# Minibinder mutations against a DUF3846 domain-containing protein

The target is a DUF3846 domain-containing protein from unclassified Caudoviricetes.

Target sequence: MTAQAKLLVVQPDGTAEVSTMNTDLATLKGIVGGFLEGLYAGDETFLLFNEEGKLKSLEPNHAADLVAADLVARNLGMKIAPWDVLAGPVIFCSVDEEGETRDVPGIALYAAAQLGLNLIEK

Starting binder: MRLYVVVEIGGVRVREAPESAREAQEVIRRAAARARALGVPLRVRLYVSPDPDGDDPRSSRTFLPL

The predicted pose of the binder on its target:
Amino acid sequence: MTAQAKLLVVQPDGTAEVSTMNTDLATLKGIVGGFLEGLYAGDETFLLFNEEGKLKSLEPNHAADLVAADLVARNLGMKIAPWDVLAGPVIFCSVDEEGETRDVPGIALYAAAQLGLNLIEK
Amino acid sequence: MRLYVVVEIGGVRVREAPESAREAQEVIRRAAARARALGVPLRVRLYVSPDPDGDDPRSSRTFLPL
């Protein structure tokens, strides 16, 4: 049985889609195109993306970088180093106590929208 | 999905084996606060695959004090 969650997926071309989907590892790996790496953006927001994205020269994801930087500054009082860019598709979510991917927090959706991303509900 | 956290505060590595996502978040929040107080970089490696490898530099992210 596969749990579902509402996820925000931001593509390198700036496309931002919010949809409820299965959260099994095969589905998440399919979205990012490989094994998963995580970034904790403070509060309850996690980002998942391809762990080899920079090594494999995946397309930079400037829209995801913008949202991640905003959340990290607000929640952790830090900035992401300018050389440490996100590459490829990026999933915004939360993670429960068992490590399962859960709904993207509302504040992450609001941050993305306020920063100019056009959130498309599917 | 299992969460493992390794943090480096100003180059000093601290290895953690959190029992939960809440504990992993707390480790990272504390490390960020410490890095801010010391004015040094914070590196975080967050393992999210079922078979994490050892020390892979491609998997870490660097945070700097504001």

All structures and effects described here are predictions from a structural model, and none has been verified by measurement.

## Step 1: Arg61Leu

Arg61Leu is expected to hurt, so the starting binder remains the reference. Binder Arg61, on strand 4, forms salt bridges with target Glu37 and Asp84 and hydrogen-bonds to the backbone of target Val85. A leucine side chain can do neither, which may be why the mutant cannot be placed reliably on the target.

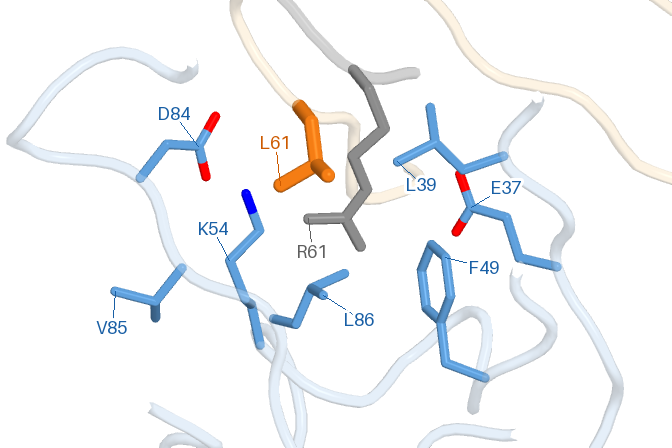
Arg61Leu beside target Glu37, Asp84 and Val85, with the old side chain in gray, the new one in orange and target residues in blue. The close-ups each come from a single predicted structure, whose polar contacts are dashed; some don't hold up in repeat predictions, and the text doesn't count them.

## Step 2: Ile28Val

With Ile28Val the modelled interaction gets weaker, and the mutation is dropped. Binder Ile28, in helix 1, rests against target Tyr40. Valine is a carbon shorter and may fit the ring less snugly, but the mutant's position is too uncertain to check this.

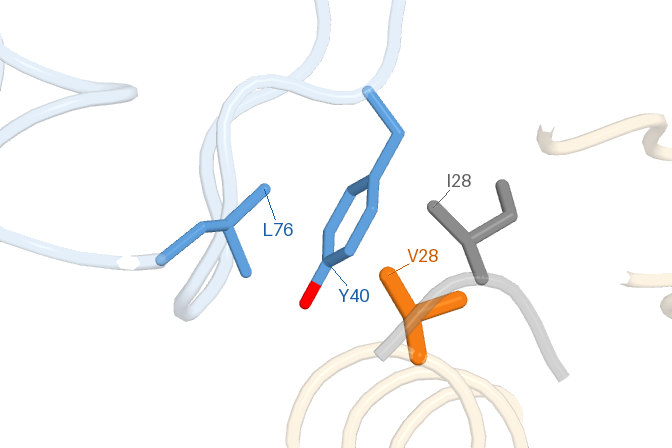
Ile28Val near target Tyr40 and Leu76.

## Step 3: Leu3Arg/Arg61Phe/Leu64Glu

The modelled interface deteriorates with Leu3Arg/Arg61Phe/Leu64Glu, and the reference stands. Binder Phe61 finds hydrophobic neighbours in target Leu39, Phe49, Ile80 and Leu86 but gives up arginine's salt bridges. Binder Arg3, in a loop, loses leucine's contact with target Phe46, while binder Glu64 keeps the backbone pairing with target Lys79. The lost salt bridges are a plausible cause, though the mutations are not separated.

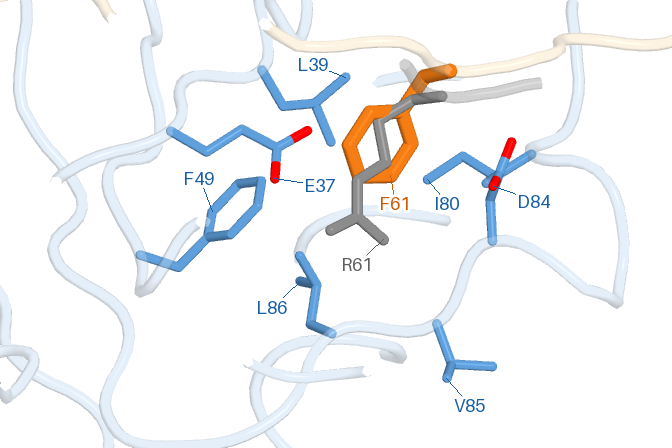
Arg61Phe among target Glu37, Leu39, Phe49, Ile80, Asp84 and Leu86.

## Step 4: Ser59Lys

Ser59Lys is expected to help, and the mutant becomes the reference. Serine in this binder loop only grazes target Glu37 and Glu51. The longer, positive lysine lies against target Glu51 and forms a salt bridge with it, probably a better match for this acidic patch. Binder Ser60 also gains a backbone hydrogen bond to target Lys54.

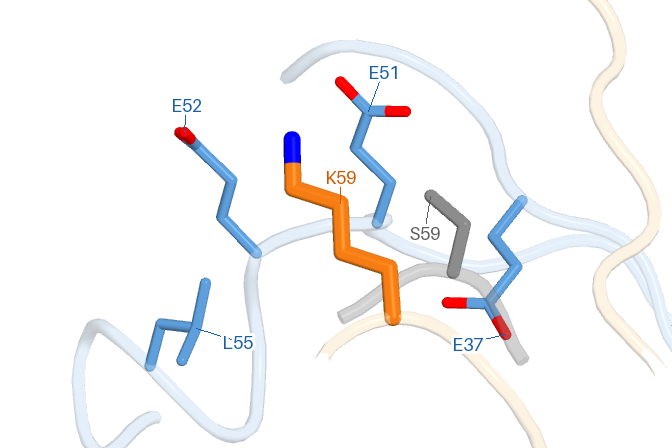
Ser59Lys near target Glu37, Glu51, Glu52 and Leu55.

## Step 5: Met1Arg/Gln25Ile/Thr62Val

Met1Arg/Gln25Ile/Thr62Val makes the modelled interaction weaker and is not kept. Binder Met1 touches target Leu48 and pairs with the backbone of target Gly99, whereas arginine finds no lasting partner. On strand 4, binder Val62 keeps the backbone hydrogen bonds to target Ala81 and Asp84 but loses threonine's contact with target Trp83. Binder Ile25, like glutamine, sits against target Tyr40 and Phe46. The small losses may add up.

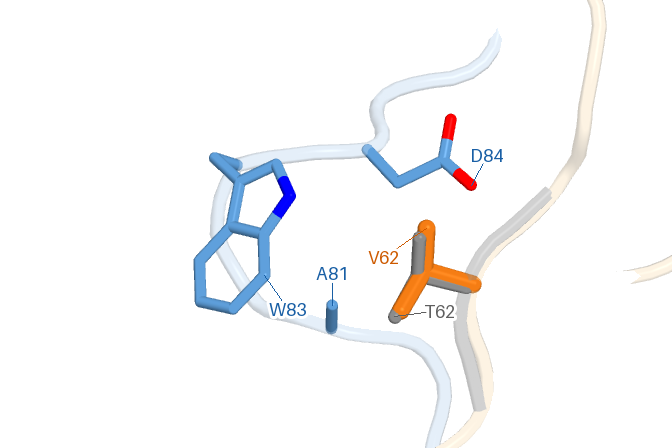
Thr62Val beside target Ala81, Trp83 and Asp84.

## Step 6: Gln25Arg/Arg45Asn/Leu66Met

With Gln25Arg/Arg45Asn/Leu66Met the modelled interface improves greatly, and all three pass into the reference. Binder Arg25, in helix 1, stays against target Tyr40 and Phe46 and adds salt bridges to target Glu44 and Glu97. Arginine seems suited to a site where aromatic rings border acids, though its share of the gain is not isolated.

On strand 3, binder Asn45 gives up arginine's salt bridge to target Glu51, while binder Lys59 gains one to target Glu52. The binder's terminal Met66 covers the same target residues as leucine: Ala73, Gly77, Met78 and Lys79.

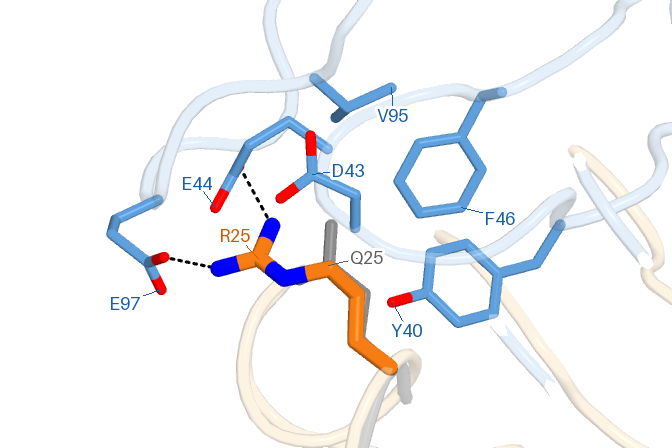
Gln25Arg with target Tyr40, Glu44, Phe46 and Glu97.

## Step 7: Arg22Ser/Lys59His/Phe63Asp

Arg22Ser/Lys59His/Phe63Asp is expected to hurt badly and is discarded. No dependable arrangement of the complex emerges. In the reference, binder Arg22 pairs with target Glu97 and binder Lys59 with target Glu51 and Glu52; serine and a mostly neutral histidine are poor substitutes. Binder Phe63, on strand 4, fills a pocket of target Leu39, Val72, Met78 and Ile80, where burying aspartate is likely to be costly.

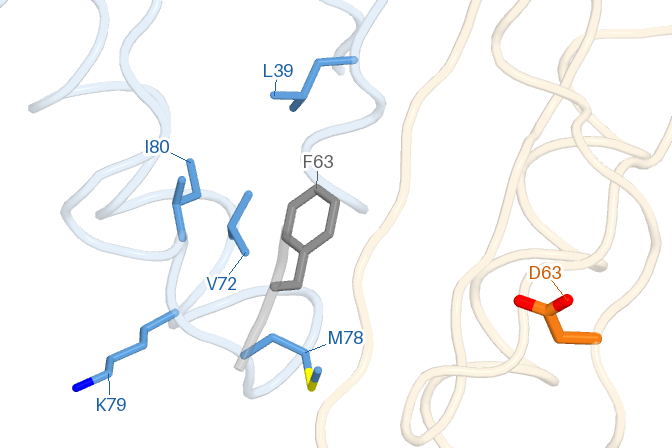
Phe63Asp laid onto the reference pose, among target Leu39, Val72, Met78 and Ile80.

## Step 8: Arg25Val/Arg61Phe/Met66Gln

The modelled interaction gets much weaker with Arg25Val/Arg61Phe/Met66Gln, leaving the reference unchanged. Binder Val25 and Phe61 retain hydrophobic contacts but lose the salt bridges both arginines make. Binder Gln66 hydrogen-bonds to the backbone of target Met78 but leaves target Ala73 and Lys79. As in step 3, nonpolar contact at binder position 61 does not appear to make up for charge.

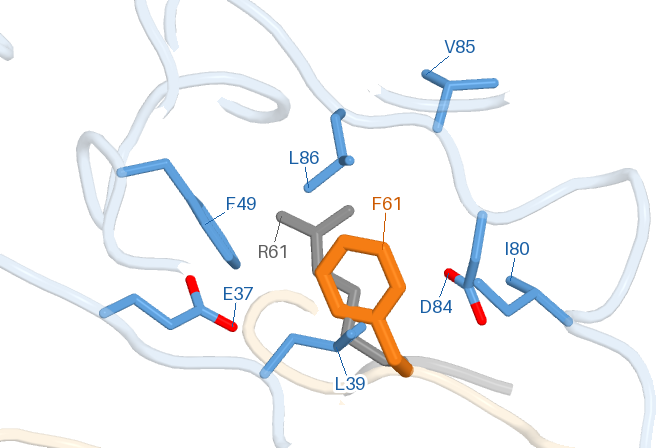
Arg61Phe with target Glu37, Leu39, Phe49, Asp84, Val85 and Leu86.

## Step 9: Ala21Arg

Ala21Arg makes the modelled interface deteriorate sharply and is set aside. At the start of the binder's helix 1, arginine touches target Val95 just as alanine does, with no polar partner for its charge. Binder Met1 also loses its backbone pairing with target Gly99. These changes hardly explain so large an effect.

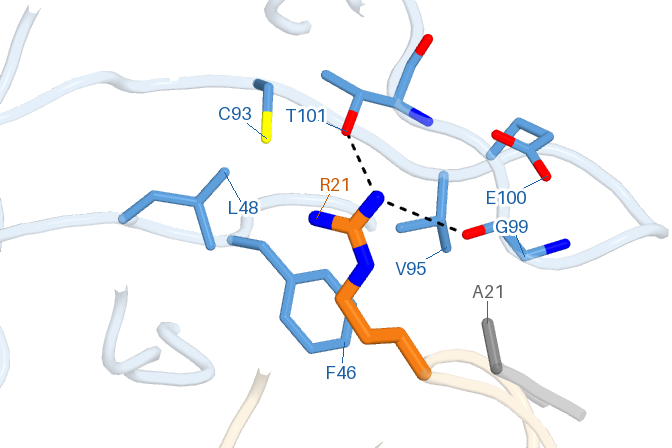
Ala21Arg near target Phe46, Val95, Gly99 and Thr101.

## Step 10: Ala21Lys/Leu46Arg/Ser60Tyr

Ala21Lys/Leu46Arg/Ser60Tyr is expected to hurt considerably, so the reference stays. The binder shifts on the target. Binder Leu46, on strand 3, pairs backbones with target Gly38 and touches target Leu39; arginine loses both and forms a salt bridge with target Glu44. Binder Lys21 moves from target Val95 to Glu44, Asp96 and Glu97, and binder Tyr60 loses the hydrogen bond to target Lys54. New charge pairs apparently do not compensate for the disturbed fit.

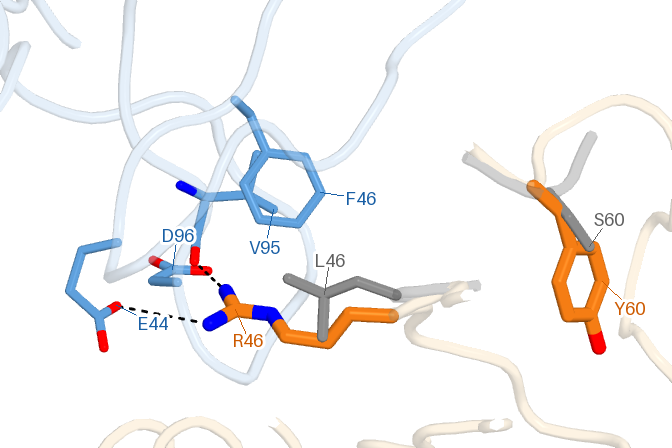
Leu46Arg and Ser60Tyr, with the old binder laid onto the new pose and target Glu44, Phe46, Val95 and Asp96 drawn.

## Step 11: Ala21Asn/Ser49Asp/Pro65Asp

With Ala21Asn/Ser49Asp/Pro65Asp the modelled interaction gets far weaker, and none is retained. The mutant has no trustworthy placement. In the reference, binder Ala21 touches target Val95, binder Ser49 on strand 3 brushes target Leu25, and binder Pro65 on strand 4 rests on target Met78. Putting polar or charged groups beside these nonpolar side chains may be the problem.

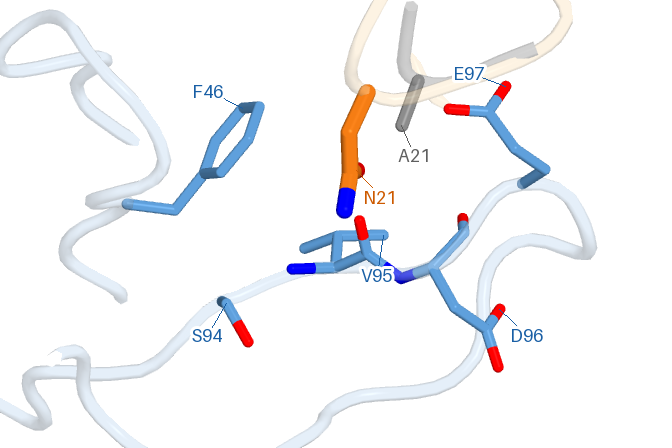
Ala21Asn laid onto the reference pose, near target Phe46, Val95 and Glu97.

## Step 12: Gly10Asp/Ala21Arg/Phe63Trp

Gly10Asp/Ala21Arg/Phe63Trp improves the modelled interface and becomes the reference. Binder Trp63 keeps phenylalanine's pocket contacts, and its larger ring also reaches target Leu76. Binder Arg21 now lies against target Phe46 as well as Val95, and hydrogen-bonds to target Thr101 and the Gly99 backbone. Binder position 10, in a loop, has no persistent target contact before or after. Binder Asn45 and Tyr47 engage target Glu37, while binder Met1 and Leu3 lose contacts.

Ala21Arg alone is expected to hurt (step 9), so the gain seems to need one or both accompanying mutations.

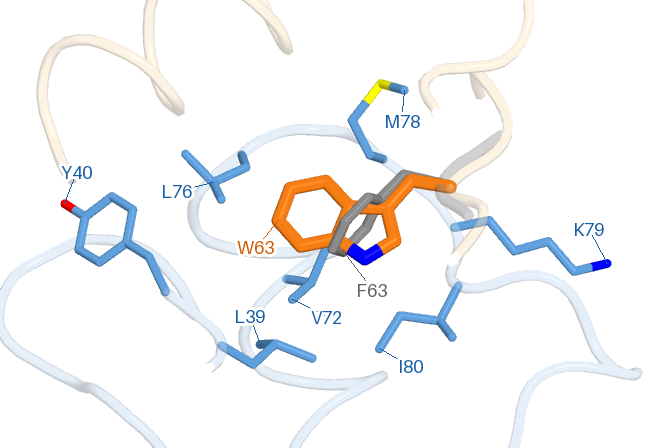
Phe63Trp among target Leu39, Val72, Leu76, Met78 and Ile80.

## Step 13: Arg25Glu/Leu42Asp/Lys59Val

The modelled interface deteriorates severely with Arg25Glu/Leu42Asp/Lys59Val, and the reference is kept. The complex cannot be modelled with confidence. Binder Glu25 would face target Glu44 with a like charge in place of a salt bridge, and binder Val59 cannot pair with target Glu51. Binder Leu42, on strand 3, only skims target Met78, so any harm from aspartate there might lie within the binder's own fold.

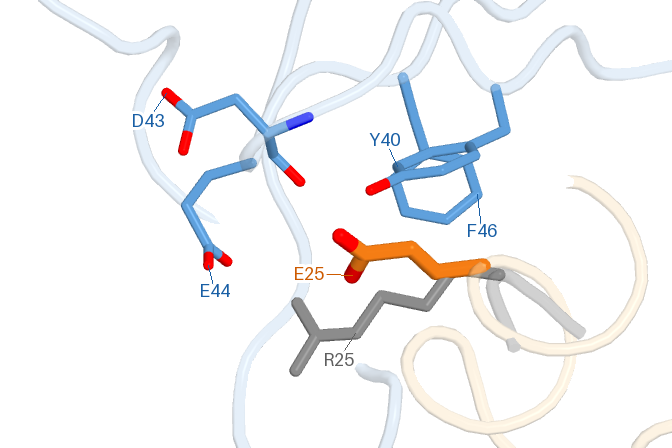
Arg25Glu laid onto the reference pose, beside target Tyr40, Asp43, Glu44 and Phe46.

## Step 14: Asp51Glu

Asp51Glu is expected to hurt substantially and is not adopted. In its loop, binder Asp51 touches target Phe35 and makes a backbone hydrogen bond to target Glu51, despite the like charge. Glutamate loses both while staying near that acid. Binder Ser49 also loses its hydrogen bonds to target Lys29 and the Leu36 backbone, suggesting that the extra carbon unsettles the end of strand 3.

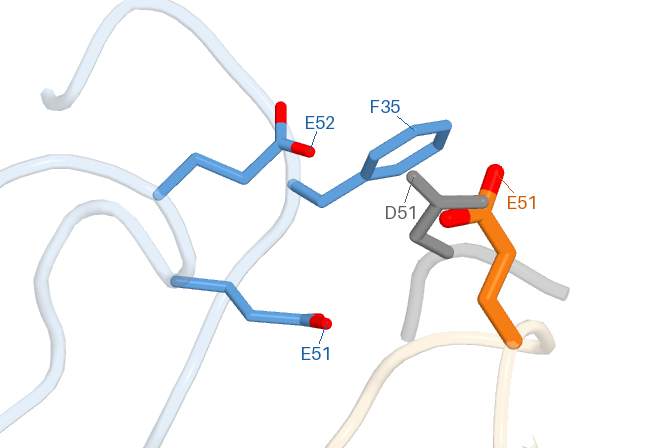
Asp51Glu beside target Phe35, Glu51 and Glu52.

## Step 15: Ser20Gly/Arg21Tyr/Leu46Gln

Ser20Gly/Arg21Tyr/Leu46Gln makes the modelled interaction markedly weaker, and the reference holds. Binder Tyr21 still covers target Phe46 and Val95 but lacks arginine's hydrogen bonds. Binder Gln46 loses the backbone pairing with target Gly38, as arginine does in step 10, hinting that leucine helps seat this strand. Binder loop position 20 has only glancing contact either way.

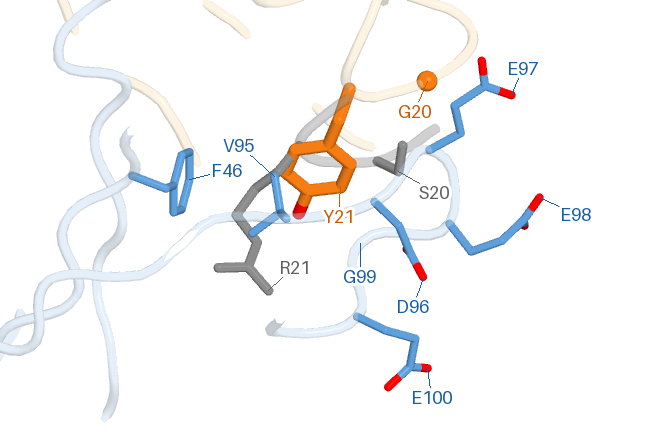
Arg21Tyr and Ser20Gly near target Phe46, Val95, Glu97, Glu98 and Gly99.

## Step 16: Arg21Leu/Arg58Ala/Met66Ala

Arg21Leu/Arg58Ala/Met66Ala is expected to hurt a great deal and is rejected. Binder Leu21 keeps the contacts with target Phe46 and Val95 but not the hydrogen bonds. The alanines leave only faint contact where binder Arg58, in a loop, meets target Leu55 and binder Met66 covers target Ala73 and Gly77 to Lys79. Binder Arg61 also loses its salt bridge to target Glu37. The cost is probably shared.

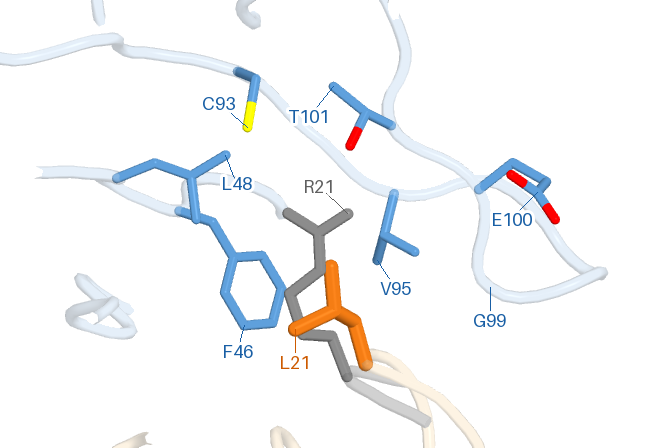
Arg21Leu near target Phe46, Val95, Gly99 and Thr101.

## Final design

The best design is the reference from step 12, carrying Gly10Asp/Ala21Arg/Gln25Arg/Arg45Asn/Ser59Lys/Phe63Trp/Leu66Met. Its interface is modelled with confidence, and the predicted interaction is much stronger than at the start.

Final binder: MRLYVVVEIDGVRVREAPESRREAREVIRRAAARARALGVPLRVNLYVSPDPDGDDPRKSRTWLPM

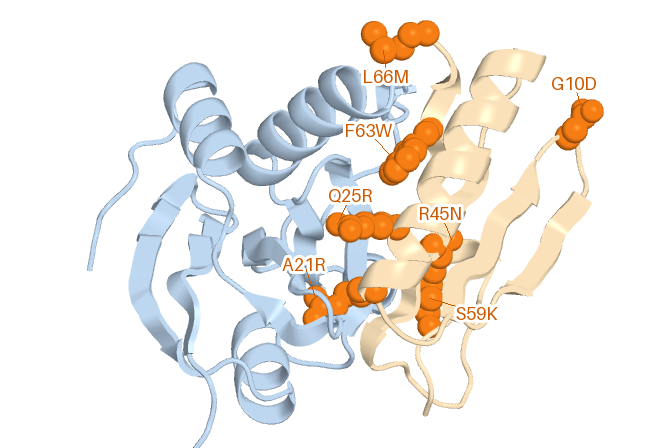
The final complex, with the target in pale blue, the binder in pale orange and side chains that differ from the start as orange spheres.

## What the predictions favor

The predictions favor long, positive side chains facing the target's acids: binder Lys59 at target Glu51, binder Arg61 at target Glu37 and Asp84, and binder Arg22 and Arg25 at target Glu97 and Glu44. Binder Arg21 is favored only in combination, where it finds hydrogen-bond partners.

They also favor a large aromatic at binder position 63, in the pocket around target Leu39 and Met78, with isoleucine at binder 28, leucine at 46 and a long nonpolar residue at 66. Binder strand 3 should keep its backbone pairing with target Leu36 and Gly38, and strand 4 with target Lys79 and Ala81.

The changes to avoid are removing the salt bridges, placing acids against hydrophobic or acidic target surfaces, lengthening binder Asp51 and making binder position 46 polar. Single mutations support the preferences at binder positions 28, 51, 59 and 61; the others rest mainly on combined mutations and are less certain.